The target was a transcriptional regulator with an XRE-family HTH domain, from Xanthomonadales.

Target sequence, possibly one domain of the protein: MDPSVASPRVNQYERGKHTPDSSTLGKLGQVLNVPIAYFYAEDEDLALVIVAFHRSSAAARRRLIATLPKI

Starting nanobody, numbered sequentially rather than by an antibody scheme: EVQLQASGGGLVQAGGSLRLSCAASGSVRNIYAMAWYRQSPGKERELVAKSLRAVIEYADSVKGRFTISNDAAKNTVDLQMNSLKPEDTAVYYCNAYDASYRGGRSYVVDVWGQGTQVTVSS

This is the structural model for those sequences.
Amino acid sequence: MDPSVASPRVNQYERGKHTPDSSTLGKLGQVLNVPIAYFYAEDEDLALVIVAFHRSSAAARRRLIATLPKI
Amino acid sequence: EVQLQASGGGLVQAGGSLRLSCAASGSVRNIYAMAWYRQSPGKERELVAKSLRAVIEYADSVKGRFTISNDAAKNTVDLQMNSLKPEDTAVYYCNAYDASYRGGRSYVVDVWGQGTQVTVSS
């Protein structure tokens, strides 16, 4: 088990002075086929869910939403 | 700036295995994805495998035979290639998508390493 997996290594953006602006993240999202929310998801499972949903058909999205717990 | 160094290519018999490695150096904290592409003679470069944190993508032609993995401590992405076939013969390139900062603005850069030749004989 690796307790350090909270920060992905391939996406090793450290908090600092030079955060990419939303236009740049939008372009990255188009190239990588991920929505901009992906870049802000700190939880790896959440990031995966975001991408899976983004890439799903409308029918698959509706099925997923129907299974979510009520909030 | 990010620099990429690919290694591990070579000559192998069909059914064999190779492990490619791509090491990133420089401003590695700006890397958002790393990938392997390949190009056979007379063909366009094609995606083999891409890693975006837990999101991993493979070309249909390599699924089940190739495995991409990363080592966050070493800033490397490896491609384990098993059950190699002659059609896997190609120059393999590693690639990273980077967000560079210049003049108060950020912008997307795709970075490419030098290719490494993989040759699979019958």

Every structure and effect on binding described here was inferred by computation, and none was observed in an experiment.

## Trial 1

Leu52→Phe in the binder's CDR2, with Tyr107→Thr in CDR3, gave a poorer predicted binder than the starting design. Leu52 had rested against target Leu32 and made a backbone hydrogen bond to target Tyr38, while Tyr107 only grazed target Thr24. The variant could not be placed reliably. A bulkier ring may have crowded position 52, but neither substitution was tested alone.

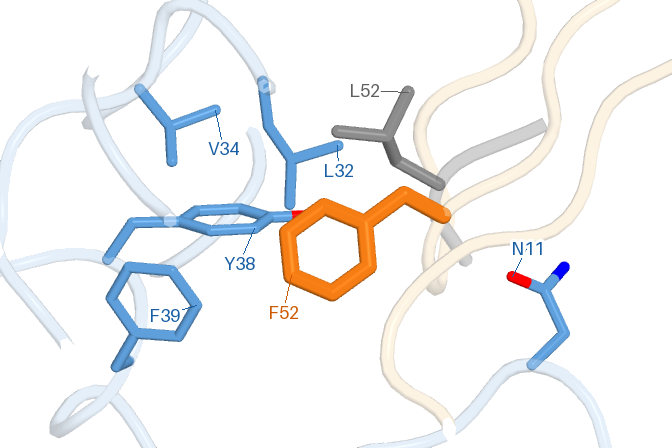
Leu52→Phe near target Leu32, Tyr38 and Phe39, with the old side chain gray, the new one orange and target residues blue. Here and below, any dashes link polar atoms that lie close in one sampled model; a bond that most other predictions lack is treated as absent in the text.

## Trial 2

Glu57→Asp in CDR2 left predicted affinity about the same. The shorter acid kept the salt bridge with target Arg55, suggesting that charge mattered more than reach. The starting design remained the current lead.

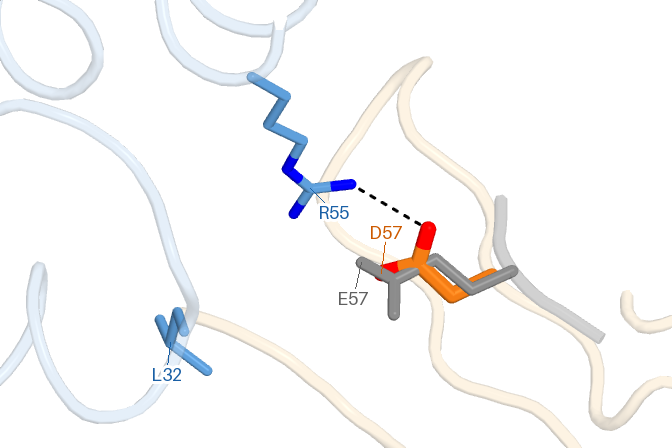
Glu57→Asp beside target Leu32 and Arg55.

## Trial 3

With Ser106→Arg and Val108→Ile in CDR3, the design underperformed in silico. Ser106 had nestled against target Pro20 and Thr24, hydrogen-bonding to Thr24 and the Asp21 backbone, and Val108 had touched target Lys27 and Leu28. No dependable pose emerged. A long arginine might fit poorly in serine's niche, though this pair could not establish that.

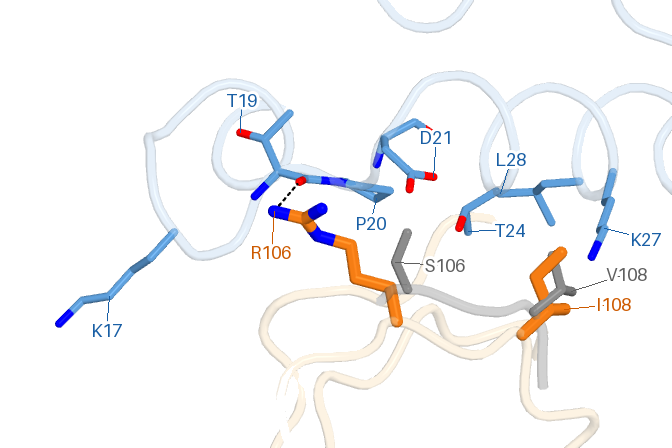
Ser106→Arg and Val108→Ile near target Pro20, Asp21, Thr24, Lys27 and Leu28.

## Trial 4

Ser100→Gly in CDR3 made the modelled interaction stronger, and this variant became the current lead. Serine had made no steady contact, and glycine only brushed target His18 and Pro20, but the pose shifted. Binder Tyr97 reached target Leu28, and binder Tyr101 formed a backbone-to-backbone hydrogen bond with target His18. Binder Ser106 exchanged a hydrogen bond to target Thr24 for one to Asp21, while binder Val108 lost target Lys27. Glycine's backbone freedom plausibly let the loop settle differently.

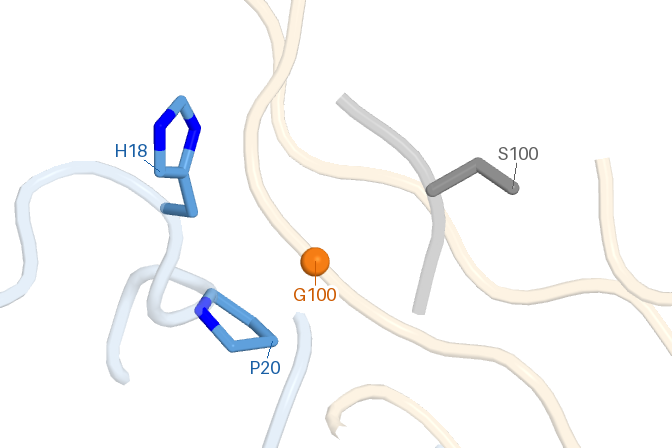
Ser100→Gly near target His18 and Pro20, with the old binder overlaid on the new pose.

## Trial 5

After Ile31→Lys in CDR1, the design was predicted to bind far worse. In the current lead, Ile31 merely skimmed target Val5, and the variant had no trustworthy pose. So faint a contact did not explain the drop, although a new positive charge near target Arg9 may have been unwelcome.

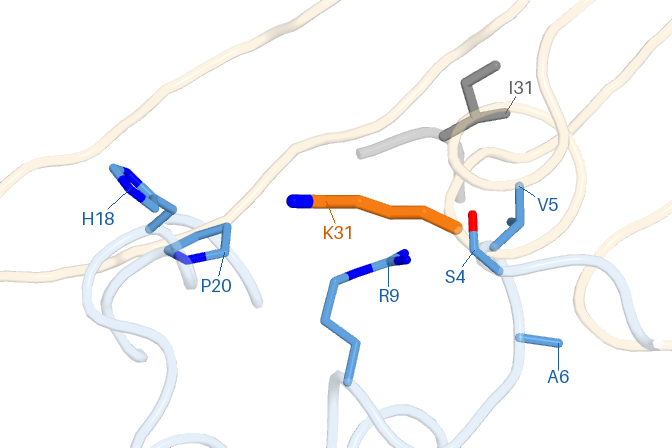
Ile31→Lys near target Val5, Ala6 and Arg9.

## Trial 6

Tyr101→Phe in CDR3 performed about equally in silico and was not kept. Phenylalanine preserved both the packing against target His18 and the backbone hydrogen bond to it, so the hydroxyl appeared dispensable.

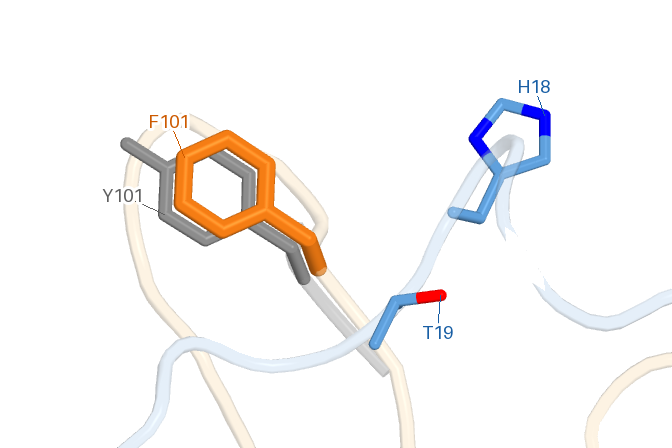
Tyr101→Phe beside target His18 and Thr19.

## Trial 7

Tyr32→Phe in CDR1 lowered predicted affinity. Tyr32 had lain against target Leu28 and Phe39, whereas the variant found no convincing placement. Phenylalanine should suit such hydrophobic neighbors, and the lost hydroxyl had no identified hydrogen bond to the target, so the contacts left this result unexplained.

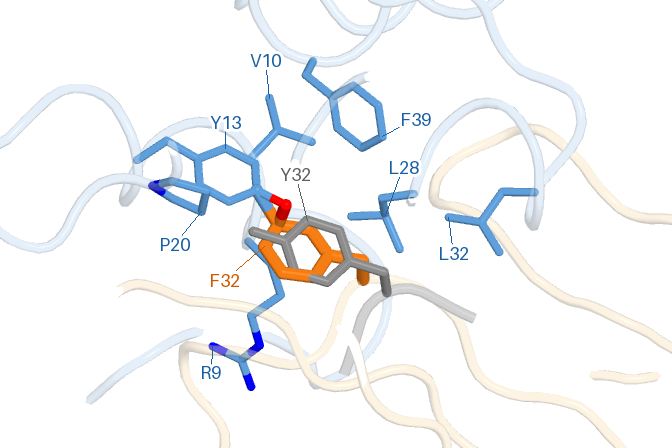
Tyr32→Phe among target Pro20, Leu28, Leu32 and Phe39.

## Trial 8

Tyr32→Glu with Ala33→Thr, both in CDR1, produced a far poorer predicted binder. The original pair had covered target Leu28, Phe39 and Leu32, and the variant's position was uncertain. Burying a carboxylate on that greasy surface would probably be costly, and threonine's extra bulk may have contributed.

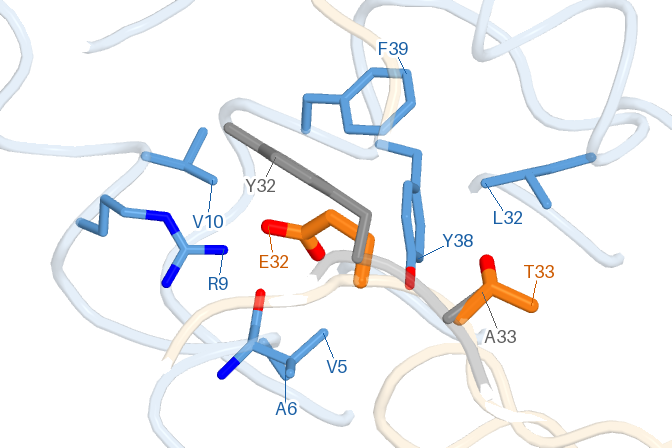
Tyr32→Glu and Ala33→Thr near target Leu32, Tyr38 and Phe39.

## Trial 9

Val108→Ile, this time alone, outperformed the current lead in silico and replaced it. Valine had contacted target Thr24 and Leu28; isoleucine kept both and also reached Lys27. Its extra carbon apparently covered more of the helix surface. This cast suspicion on Ser106→Arg in trial 3, although that design had lacked Gly100.

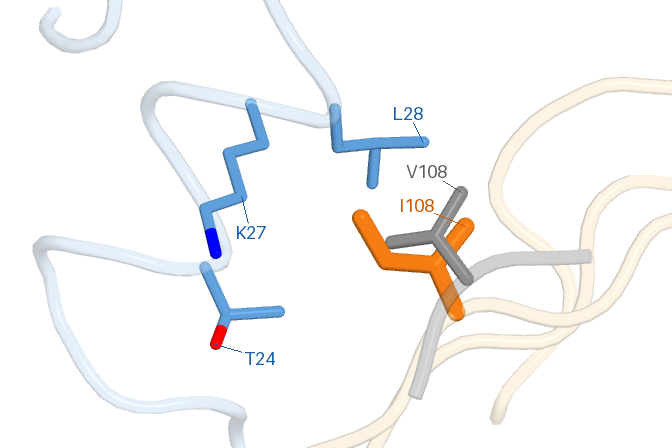
Val108→Ile against target Thr24, Lys27 and Leu28.

## Trial 10

Predicted affinity was higher with Arg29→Ser in CDR1 and Ala54→Lys in CDR2, and both were carried forward. Arg29 had leaned on target Glu14, whereas serine made no lasting contact. Ala54 had scarcely reached target Glu44 and Leu48, but lysine lay against both and formed a salt bridge with Asp45. The pose also moved, letting binder Asn30 hydrogen-bond to the target His18 backbone and binder Tyr32 meet target Pro20. A long, positive side chain seemed well matched to this acidic patch, but the credit could not be divided between the substitutions.

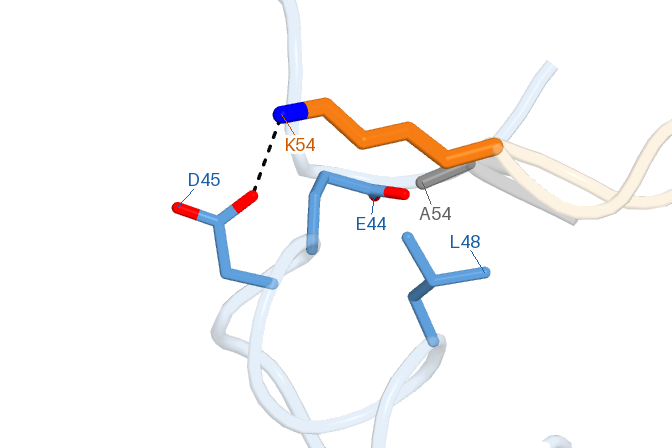
Ala54→Lys beside target Glu44, Asp45 and Leu48.

## Trial 11

Asn30→Lys in CDR1 made little difference to predicted binding, so the current lead stayed. Lysine gave up the hydrogen bond to the target His18 backbone without finding another partner, and binder Tyr32 slipped off target Pro20. Neither contact appeared essential.

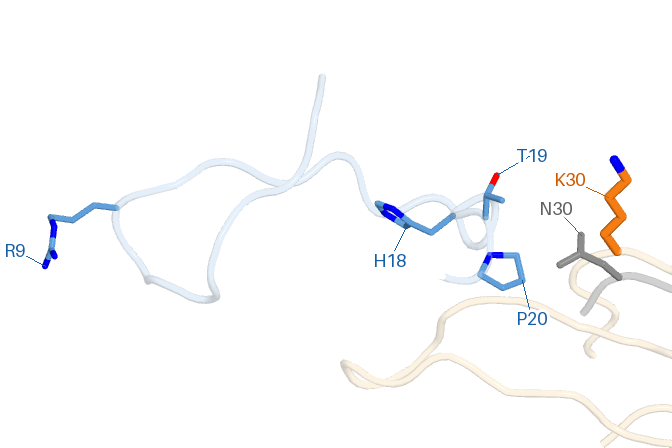
Asn30→Lys near target Arg9, His18 and Pro20.

## Trial 12

Under Leu52→Ile in CDR2 and Ile108→Ser in CDR3, the modelled interaction got far weaker. Ile52 kept target Leu32 and added a backbone hydrogen bond to target Tyr38, which binder Val55 now also touched. Ser108, however, lost target Lys27 and only skirted Thr24 and Leu28. In the shifted pose, binder Arg53 no longer lay against target Glu44, and binder Lys54 lost its salt bridge to Asp45. Reduced hydrophobic bulk at position 108 was a plausible cause, consistent with trial 9, but it was not isolated.

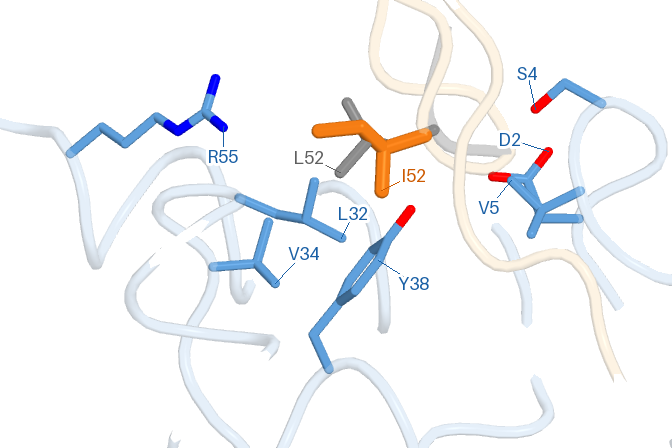
Leu52→Ile near target Leu32, Val34 and Tyr38.

## Trial 13

Tyr101→Thr in CDR3 was predicted to bind about as well as the current lead and was not adopted. The pose shifted and the ring's packing against target His18 disappeared, but the backbone hydrogen bond survived, joined by a new bond to the target Thr19 backbone. Together with trial 6, this suggested that position 101 worked largely through its main chain.

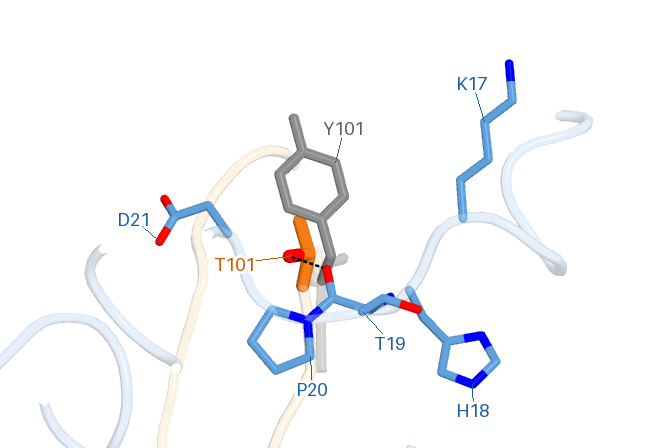
Tyr101→Thr beside target His18 and Thr19, with the old binder overlaid on the new pose.

## Trial 14

Ala99→Ser in CDR3 underperformed in silico. Alanine had lightly touched target His18, Pro20 and Leu28, while serine retained only a slight contact with Pro20. The pose moved, and binder Asn30 lost its bond to target His18, though trial 11 had tolerated that loss. Perhaps a hydroxyl sat less comfortably than a plain methyl in this largely nonpolar spot.

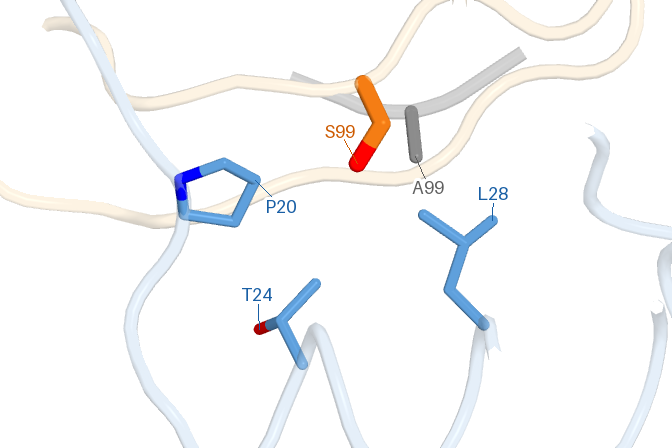
Ala99→Ser near target Pro20, Thr24 and Leu28.

## Trial 15

Ile31→Ser in CDR1 plus Ser106→Leu in CDR3 gave far lower predicted affinity. Ile31 by now had no consistent target contact, whereas Ser106 fitted against target Asp21 and Thr24 and hydrogen-bonded to the Asp21 backbone. The variant's pose was unresolved. Leucine offered bulk without a hydroxyl, a likely mismatch, but trial 5 had shown that position 31 could matter too.

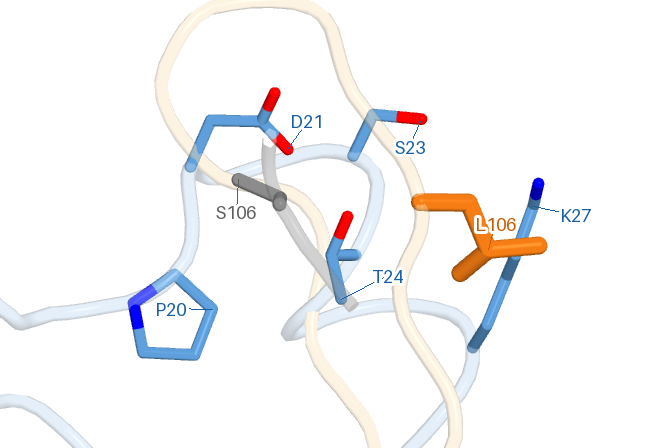
Ser106→Leu near target Pro20, Asp21 and Thr24.

## Trial 16

The CDR1 pair Ile31→Val and Ala33→Asp was predicted to bind far worse. Ile31 had no regular partner, Ala33 had sat against target Leu32, and no credible complex emerged for the variant. Pressing a charge against leucine seemed the likelier problem, although the milder valine substitution could not be cleared.

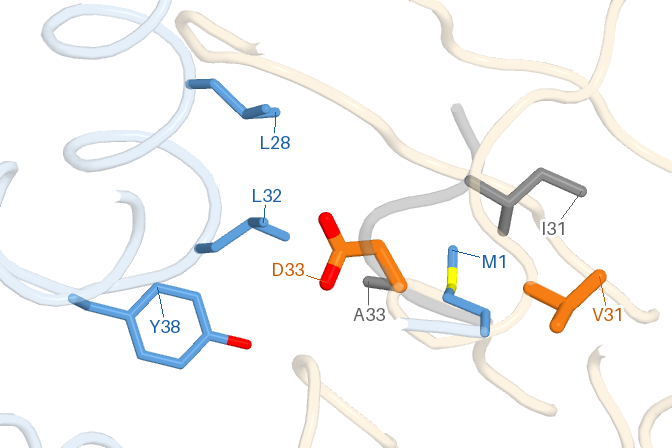
Ile31→Val and Ala33→Asp near target Leu28, Leu32 and Tyr38.

## Trial 17

Lys54→Ala in CDR2 with Ser106→Leu in CDR3 made the modelled interaction far weaker. The substitutions removed both the lysine that bridged to target Asp45 and the serine that bonded to target Asp21, and the binder could not be positioned with confidence. Earlier leads had managed with Ala54, and Leu106 had also appeared in trial 15, which pointed toward leucine without isolating it.

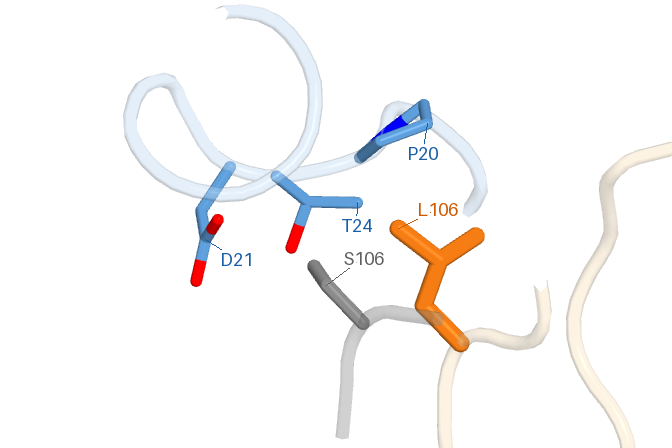
Ser106→Leu beside target Pro20, Asp21 and Thr24.

## The resulting design

The best design overall came from trial 10 and carried Arg29→Ser, Ala54→Lys, Ser100→Gly and Val108→Ile. It was a far better predicted binder than the starting nanobody, with a moderately confident interface.

Its sequence: EVQLQASGGGLVQAGGSLRLSCAASGSVSNIYAMAWYRQSPGKERELVAKSLRKVIEYADSVKGRFTISNDAAKNTVDLQMNSLKPEDTAVYYCNAYDAGYRGGRSYIVDVWGQGTQVTVSS

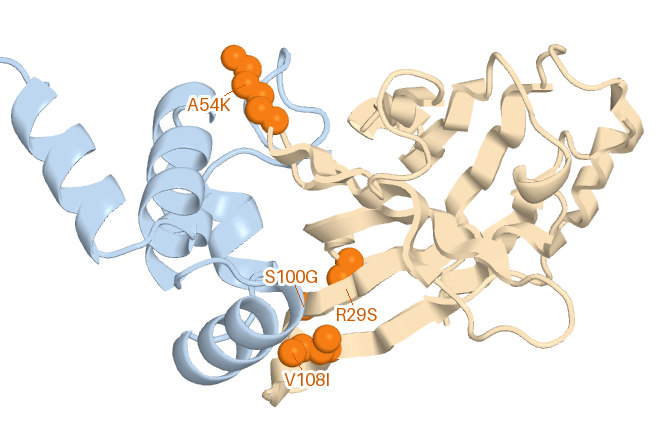
The whole final complex, with the target pale blue, the binder pale orange and the side chains that differ from the start as orange spheres.

## What the target wanted

The predictions favored close hydrophobic coverage of target Leu28, Val31, Leu32 and Phe39, supplied by binder Tyr32, Ala33, Leu52, Tyr97 and Ile108. Tyrosine was preferred to phenylalanine at position 32, and isoleucine to valine at 108. Nearby, binder Val55 covered target Leu48 and Val51.

In CDR2, the favored design matched charges: binder Arg53 with target Glu44, binder Lys54 with target Asp45, and an acid of either length at position 57 with target Arg55. Along the target loop from His18 to Asp21, the predictions favored small binder residues, namely Ala99, Gly100 and a hydrogen-bonding Ser106. Binder positions 30 and 101 tolerated the changes tried.

The predictions argued against lysine at binder position 31 and serine at 99. Less directly, since the evidence came from paired substitutions, they also discouraged acids at 32 or 33, bulky side chains at 106, a small polar residue at 108, and replacing Leu52.